# Tuning an antibody against a Nostoc toxin, swap by swap

The target is a RelE/ParE family toxin from a type II toxin-antitoxin system of Nostoc sp., and the binder is an antibody Fv. Every structure here, and every gain, loss or tie, is a computational estimate rather than a measurement.

Target: MNTQYLTSFLKDIKALKSTPHFESIKVLAFEEIPNTLSFTEITNIKKLKGYDNAYRIKIGNYRIGIIFDGETIIF

Starting design: VH: QVHLVQSGAEVKEPGSSVTVSCKASGGIFELSRISWVRQAPGQGLEWMGGILIIVDFKTSAQRFQGRVTFTADESTTTVYMDLSSLRSDDTAVYYCARIRLRINPYGILEIRGPLESWGQGTLVTVSS VL: EIVMTQSPATLSLSSGERATLSCRASRSVSNFLAWYQQKPGQAPRLLIYDASNRFTGFSARFAGSGSGTEFTLTISSLQSEDSAIYYCQQSYSLRTITFGQGTKVEIK

This is the structural model for those sequences.
């Protein structure tokens, strides 16, 4: 999957640097999702109400917001 | 202008480890992705891996996984490459090089790009 | 891994001739393609980025073109200071970088 990253997302990850979720969120955003072949293969994902192309991915107690435009996942 | 200044040449025994430092000056250190590229005598350029500073995201080329470690010290704006279990075919000039991260009008930070600035190189010689 | 293949290995031309260097990617890299110039005893220098954008400090004699899998560097009138090894490099992959093996350009 093609991925892009908002500056705000990177700052949010940086703020989690001292938490146990830091590594798993990095692995999700920079390894797992980019290596996924299609959007339908993404697990623990749910579409957000009120938006046509906004989703969240659950990882532990965290929810990662994304935009999917049909080709690119924007974190 | 960003300048990358590397530590000096090293002569090492097989089986030992080496650390090469790369101090960045100028620009914003956090808006950097630092890569390490080596070049054996008479050979081409070989990417080893690197680090996206802002989130401490590290990657390495498959052939170096398990032997190479990248670290960053924001207080000194210095990046380190540690290569272990040295052998004679690790003799090379080791370069650090910087991708300057850019933010587009939509707030997206592009973490891909060319190696815009290069250090002067560090010769590491592994003797028998 | 995206493999970058350059041709020819060596290009030997007279001063003033047009040099054409080729770079092929094993799969599409879009326009995420850079060219570097390296002279003996020096670090590489960024020459072209995004396939066709000339970096500062290089003459308009240098031109990059191509997209996807096929890329070309052209030196329109070869000068003695252009004698160097030229590398192409993809930065399309989020996690990895690969270089071509290089093309040596020399003046007869």
């Amino acid at each position: 999957m093609n991925t892009q990253y908002l500056t705000s997302f990177l700052k949010d990850i940086k703020a989690l640097k001292s938490t146990p979720h830091f590594e798993s969120i990095k692995v999700l955003a920079f390894e797992e999702i980019p290596n996924t072949l299609s959007f339908t293969e993404i697990t623990n994902i749910k579409k957000l109400k009120g938006y046509d192309n906004a989703y969240r991915i659950k990882i532990g107690n965290y929810r990662i917001g994304i935009i999917f435009d049909g080709e690119t996942i924007i974190f | 202008q960003v300048h990358l200044v590397q530590s000096g040449a090293e002569v090492k025994e097989p089986g030992s480890s080496v650390t090469v430092s790369c101090k960045a000056s100028g620009g914003i250190f956090e808006l950097s992705r630092i890569s390490w590229v080596r070049q054996a005598p008479g050979q081409g350029l070989e990417w080893m891996g690197g680090i996206l500073i802002i989130v401490d995201f590290k990657t390495s080329a498959q052939r170096f996984q398990g032997r190479v470690t990248f670290t960053a010290d924001e207080s000194t704006t210095t990046v380190y490459m540690d290569l272990s279990s040295l052998r004679s075919d690790d003799t090379a000039v080791y370069y650090c090089a910087r991708i300057r991260l850019r933010i587009n009008p939509y707030g997206i930070l592009e973490i891909r790009g060319p190696l815009e600035s290069w250090g002067q190189g560090t010769l590491v010689t592994v003797s028998s | 891994e995206i493999v970058m293949t350059q041709s020819p290995a060596t290009l030997s031309l007279s001063s003033g001739e047009r040099a054409t260097l080729s770079c092929r990617a094993s799969r599409s890299v879009s326009n995420f393609l850079a060219w570097y110039q390296q002279k003996p005893g020096q670090a590489p220098r960024l020459l072209i980025y995004d396939a066709s954008n000339r970096f500062t400090g290089f003459s308009a004699r240098f031109a990059g073109s191509g997209s996807g899998t096929e890329f070309t560097l052209t030196i329109s009138s070869l000068q003695s200071e252009d004698s160097a090894i030229y590398y192409c490099q993809q930065s399309y992959s989020l996690r990895t970088i690969t270089f071509g093996q290089g093309t040596k350009v020399e003046i007869k």

Numbering runs sequentially along each chain, without an antibody scheme.

The starting design grips mainly through two heavy-chain loops. In CDR-H3, G107 and L109 form backbone hydrogen bonds with target T7 and Y5, I108 rests on target Q4, and I111 on target Y5 and F30. In CDR-H2, V55 sits against target L10, I13 and F30, with F57 also on F30. Heavy-chain E30 forms a salt bridge with target K14, and light-chain L94 touches target Y5 and P34. This design is the first baseline.

## 1. Heavy-chain I54R, light-chain R95H

This variant ranks far worse. Originally, I54 grazes target L10 and K14, while R95, in CDR-L3, grazes target F30 and E31. The variant has no reliable pose to inspect. An arginine near K14 might be repelled, but either swap could be responsible.

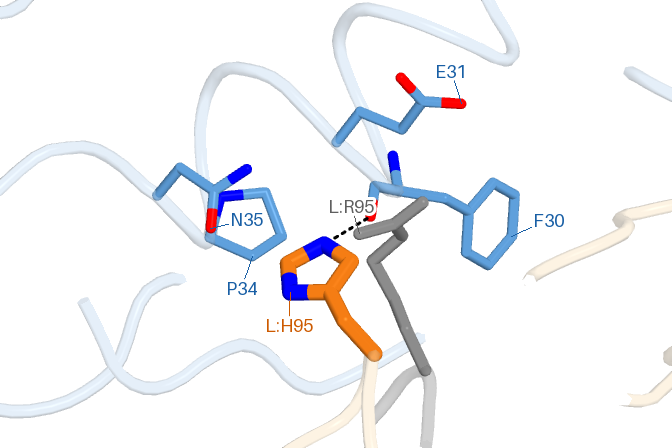
Light-chain R95H near target F30, E31, P34 and N35, with the old side chain gray, the new one orange and target residues blue. These views use one predicted model apiece and draw its polar contacts as dashes; only those that persist from model to model count as bonds in the text.

## 2. Heavy-chain Y106W

Predicted affinity is essentially unchanged. Tyrosine and tryptophan both only brush target L6, so the larger CDR-H3 ring seems to find little extra surface to cover.

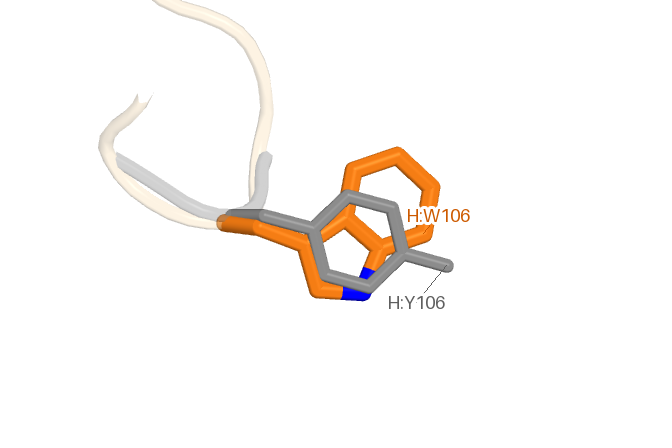
Heavy-chain Y106W, with no target residue close enough to be drawn.

## 3. Heavy-chain I54L, light-chain R95D

The calculation disfavors this pair. Leucine settles against target L10 and aspartate hydrogen-bonds to target N35, but heavy-chain E30 stops packing on target K14. Placing a negative charge near target E31 may cost more than the new contacts return.

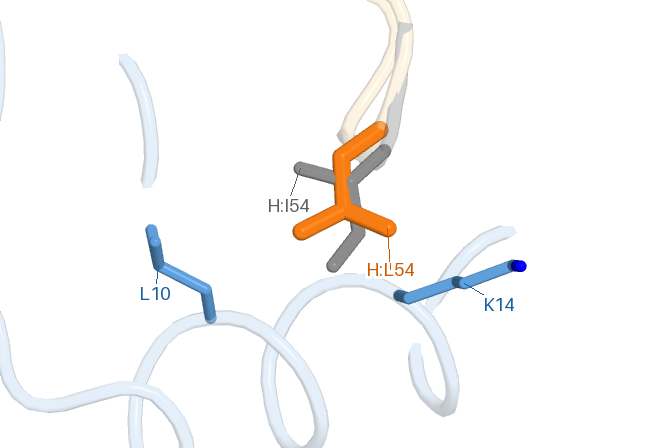
Heavy-chain I54L beside target L10 and K14.

## 4. Heavy-chain E30F/I108H

The variant is expected to be a weaker binder. Phenylalanine gives up the CDR-H1 salt bridge to target K14 and hardly reaches that lysine. Histidine adds a hydrogen bond to target Q4 and packing on L6 and I74, yet heavy-chain G107 loses its backbone pairing with target T7. Those losses plausibly outweigh the gains.

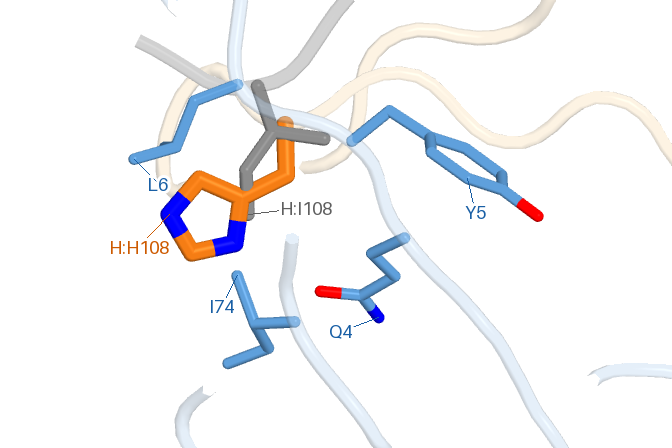
Heavy-chain I108H among target Q4, Y5, L6 and I74.

## 5. Heavy-chain I108H, light-chain L94Y

This one ranks level with the baseline. Histidine again bonds to target Q4, and tyrosine trades leucine's contact with target Y5 for hydrogen bonds to T3, keeping P34. Heavy-chain G107 again loses its pairing with target T7, so gains and losses may cancel.

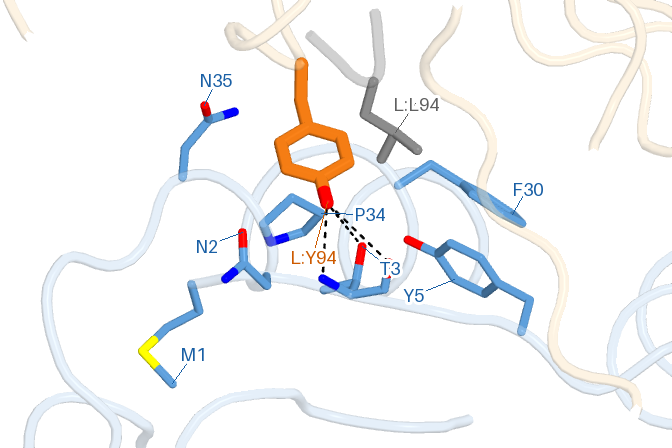
Light-chain L94Y with target M1, N2, T3, Y5, F30, P34 and N35.

## 6. Heavy-chain I108F, light-chain R95H

Predicted affinity is much lower. No dependable pose emerges to show what replaces isoleucine's contact with target Q4. R95H also appears in variant 1, which makes it a suspect, although a rigid ring at 108 could be disruptive too.

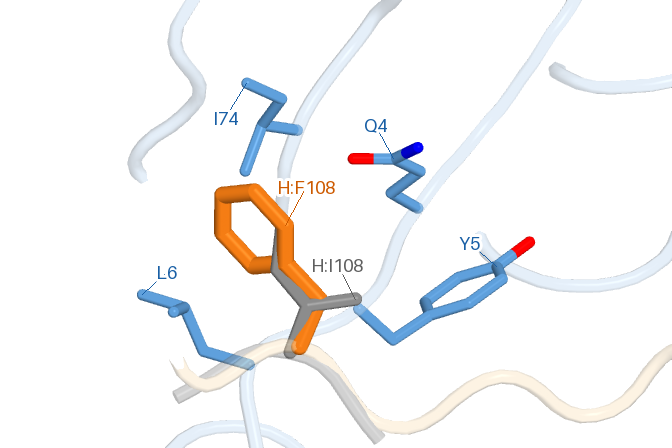
Heavy-chain I108F near target Q4, Y5, L6 and I74.

## 7. Heavy-chain L52M, light-chain R95L

The calculation has no clear preference. Both new hydrophobic side chains lie against target F30, which their predecessors only skim. Heavy-chain E30 loses its packing on target K14, perhaps offsetting the benefit.

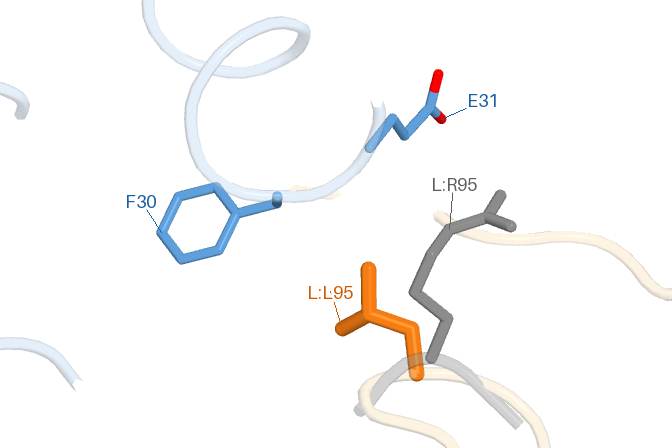
Light-chain R95L beside target F30 and E31.

## 8. Heavy-chain I54Y

The ranking holds about steady. Tyrosine turns glancing contacts with target L10 and K14 into proper packing. However, heavy-chain E30 no longer packs on K14, and heavy-chain D56 lies near the like-charged target E23, which may erase the gain.

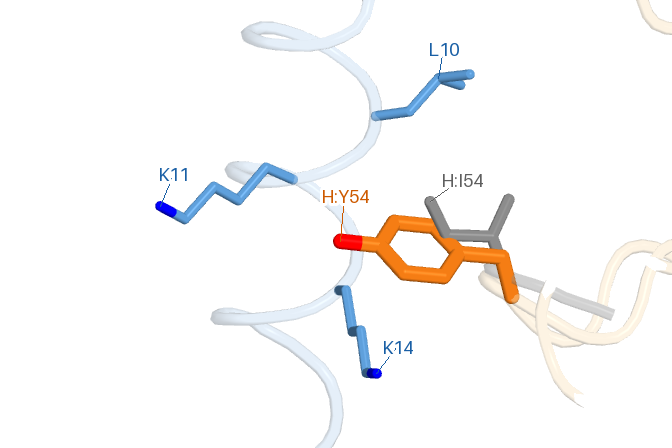
Heavy-chain I54Y against target L10, K11 and K14.

## 9. Heavy-chain L52F/R112H

Together these swaps rank worse. Phenylalanine reaches target L10 and F30, where leucine just grazes F30, and histidine, like arginine, stays marginal near target N2. Meanwhile heavy-chain V55 loses its hydrogen bond with target K26, and heavy-chain I111 leaves target F30. Either swap could drive those losses.

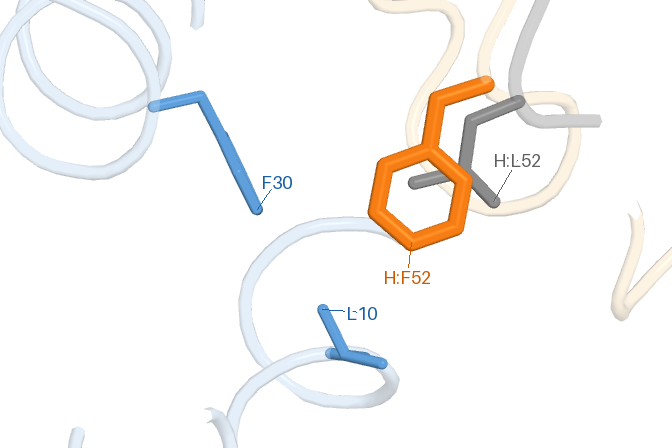
Heavy-chain L52F next to target L10 and F30.

## 10. Heavy-chain Y106F/I108M

A much weaker binder is predicted. Y106, which scarcely meets the target, loses its hydroxyl, and the branched isoleucine on target Q4 becomes a flexible methionine. The loop may lose its shape, but the pose is too uncertain to tell.

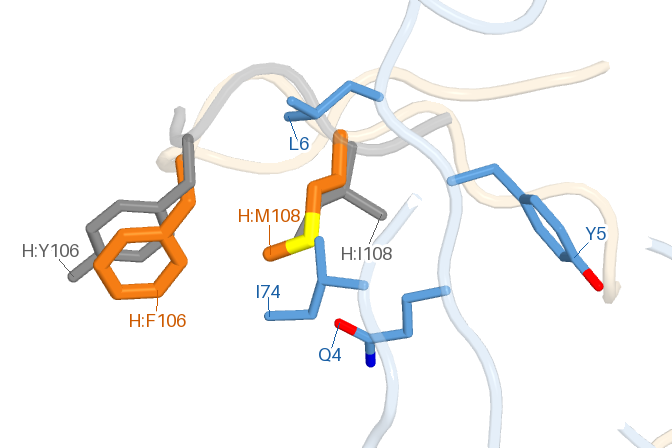
Heavy-chain I108M and Y106F, with target Q4, Y5, L6 and I74.

## 11. Heavy-chain I108L/L109P

This pair is strongly disfavored by the calculation, and no trustworthy pose remains. In the baseline, L109 packs on target L10 and pairs its backbone with target Y5. Proline lacks an amide hydrogen and restricts the backbone, so it probably breaks that pairing, though I108L may contribute.

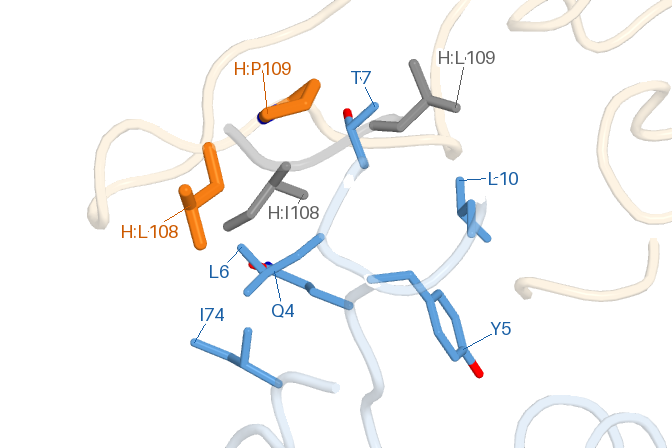
Heavy-chain L109P and I108L near target Q4, Y5, L6, T7, L10 and I74.

## 12. Heavy-chain D56E, light-chain R95Q

Predicted affinity is higher, and this variant becomes the baseline. Glutamate, one carbon longer than aspartate, reaches target K17 for a salt bridge while the backbone hydrogen bond with target K26 persists. Glutamine replaces arginine's loose contacts with a hydrogen bond to the backbone of target F30. Either or both could explain the gain.

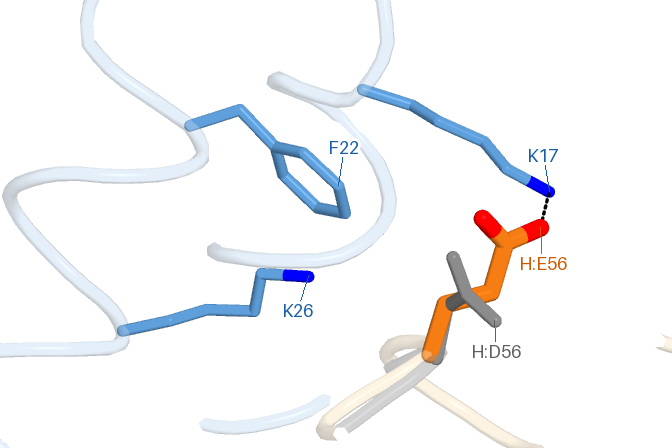
Heavy-chain D56E with target K17, F22 and K26.

## 13. Heavy-chain F57Y, light-chain Y92V

The calculation favors this variant, so both swaps carry forward. Tyrosine keeps the ring on target F30 and E31, adds packing on K26, and hydrogen-bonds to E31. Valine gives up Y92's bond to target N2 and makes no lasting contact. The new hydroxyl is the more visible explanation, though it is not tested alone.

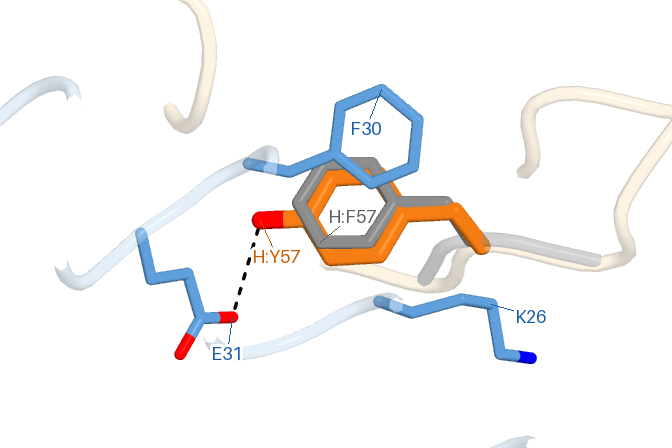
Heavy-chain F57Y against target K26, F30 and E31.

## 14. Heavy-chain I54V/I108Q

This variant ranks worse than the updated baseline. Valine adds target K14 to the L10 contact, and glutamine adds target I74 to Q4. But heavy-chain G107 loses its hydrogen bonds to target T7, and heavy-chain L109 comes off target L10, suggesting that CDR-H3 sits less snugly.

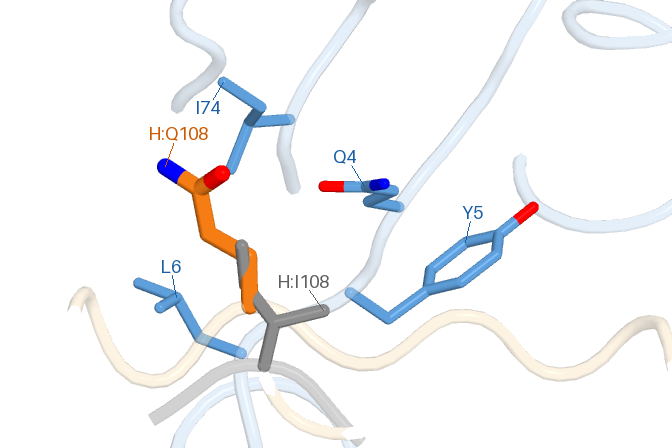
Heavy-chain I108Q among target Q4, Y5, L6 and I74.

## 15. Heavy-chain V55G, light-chain L94M

Predicted affinity falls sharply, and the model cannot place the antibody with confidence. Glycine removes the side chain nestled among target L10, I13, K26 and F30, probably leaving a gap and a floppier loop. Methionine also replaces the leucine on target Y5 and P34, so blame cannot be separated.

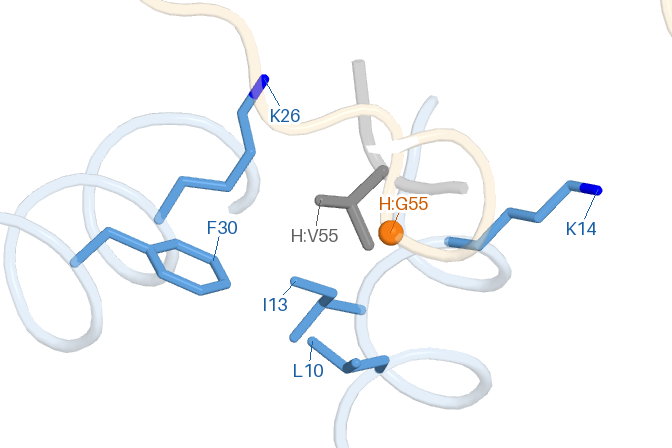
Heavy-chain V55G near target L10, I13, K14, K26 and F30.

## 16. Heavy-chain E56N/Y57V

The result ranks far worse, with no convincing pose. Asparagine lacks the charge that pairs with target K17, and valine has neither the ring for target F30 nor the hydroxyl for E31. Losing both likely undermines the CDR-H2 grip.

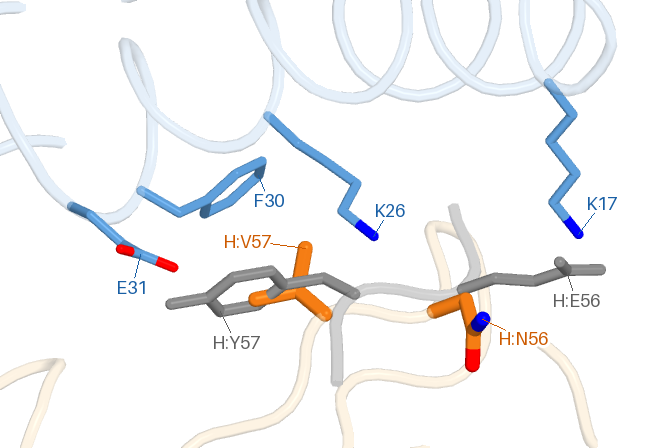
Heavy-chain Y57V and E56N, with target K17, K26, F30 and E31.

## 17. Heavy-chain L52F

This variant is expected to be a stronger binder and becomes the baseline. Leucine contacts only target F30, while phenylalanine spans L10 and F30, apparently filling the hydrophobic patch better. Heavy-chain I54 also gains target K11 and K14, although a few contacts elsewhere loosen. Here the swap earns the credit alone, so variant 9's setback may reflect R112H or the earlier background.

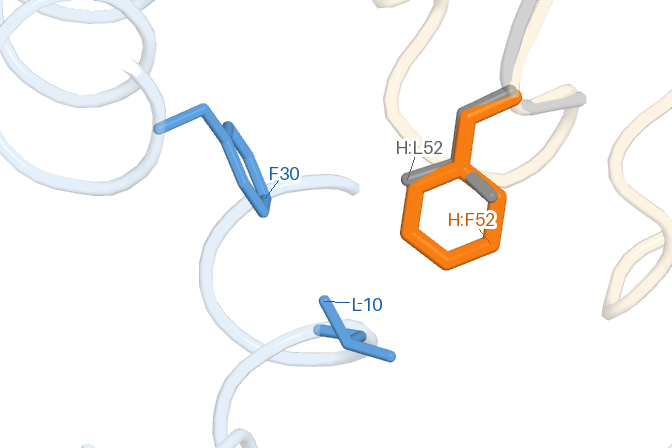
Heavy-chain L52F next to target L10 and F30.

## What this target wants

The best design carries heavy-chain L52F/D56E/F57Y and light-chain Y92V/R95Q, and ranks far better than the start.

Final design: VH: QVHLVQSGAEVKEPGSSVTVSCKASGGIFELSRISWVRQAPGQGLEWMGGIFIIVEYKTSAQRFQGRVTFTADESTTTVYMDLSSLRSDDTAVYYCARIRLRINPYGILEIRGPLESWGQGTLVTVSS VL: EIVMTQSPATLSLSSGERATLSCRASRSVSNFLAWYQQKPGQAPRLLIYDASNRFTGFSARFAGSGSGTEFTLTISSLQSEDSAIYYCQQSVSLQTITFGQGTKVEIK

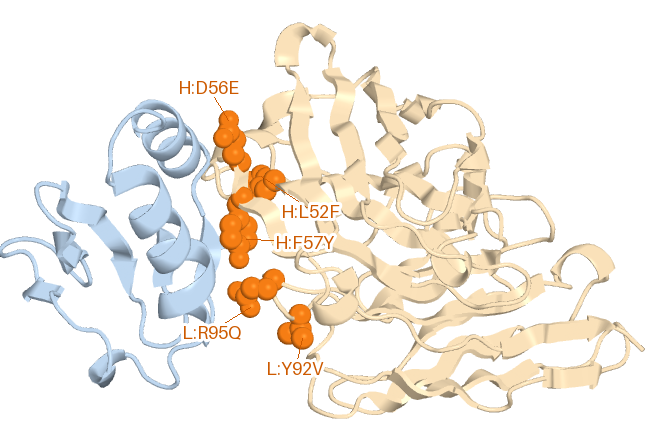
The whole final complex, with the target pale blue, the binder pale orange and side chains that differ from the start as orange spheres.

The predictions favor hydrophobic cover for target L10, I13 and F30, supplied by heavy-chain F52, V55, L109 and I111. Around that patch, they favor matched polar partners: acidic heavy-chain E30 and E56 for target K14 and K17, the hydroxyl of heavy-chain Y57 for target E31, and light-chain Q95 for the backbone of target F30. Most of these preferences are inferred from paired swaps.

They also favor keeping the backbones of heavy-chain G107 and L109 paired with target T7 and Y5. No variant replacing the intervening I108 ranks better, even with added contacts. Heavy-chain 54 tolerates tyrosine and 106 tolerates tryptophan, without benefit.

The swaps to avoid, on the same computed and paired evidence, are proline at heavy-chain 109, glycine at 55, arginine at 54, stripping the charge or ring from 56 and 57, and histidine or aspartate at light-chain 95.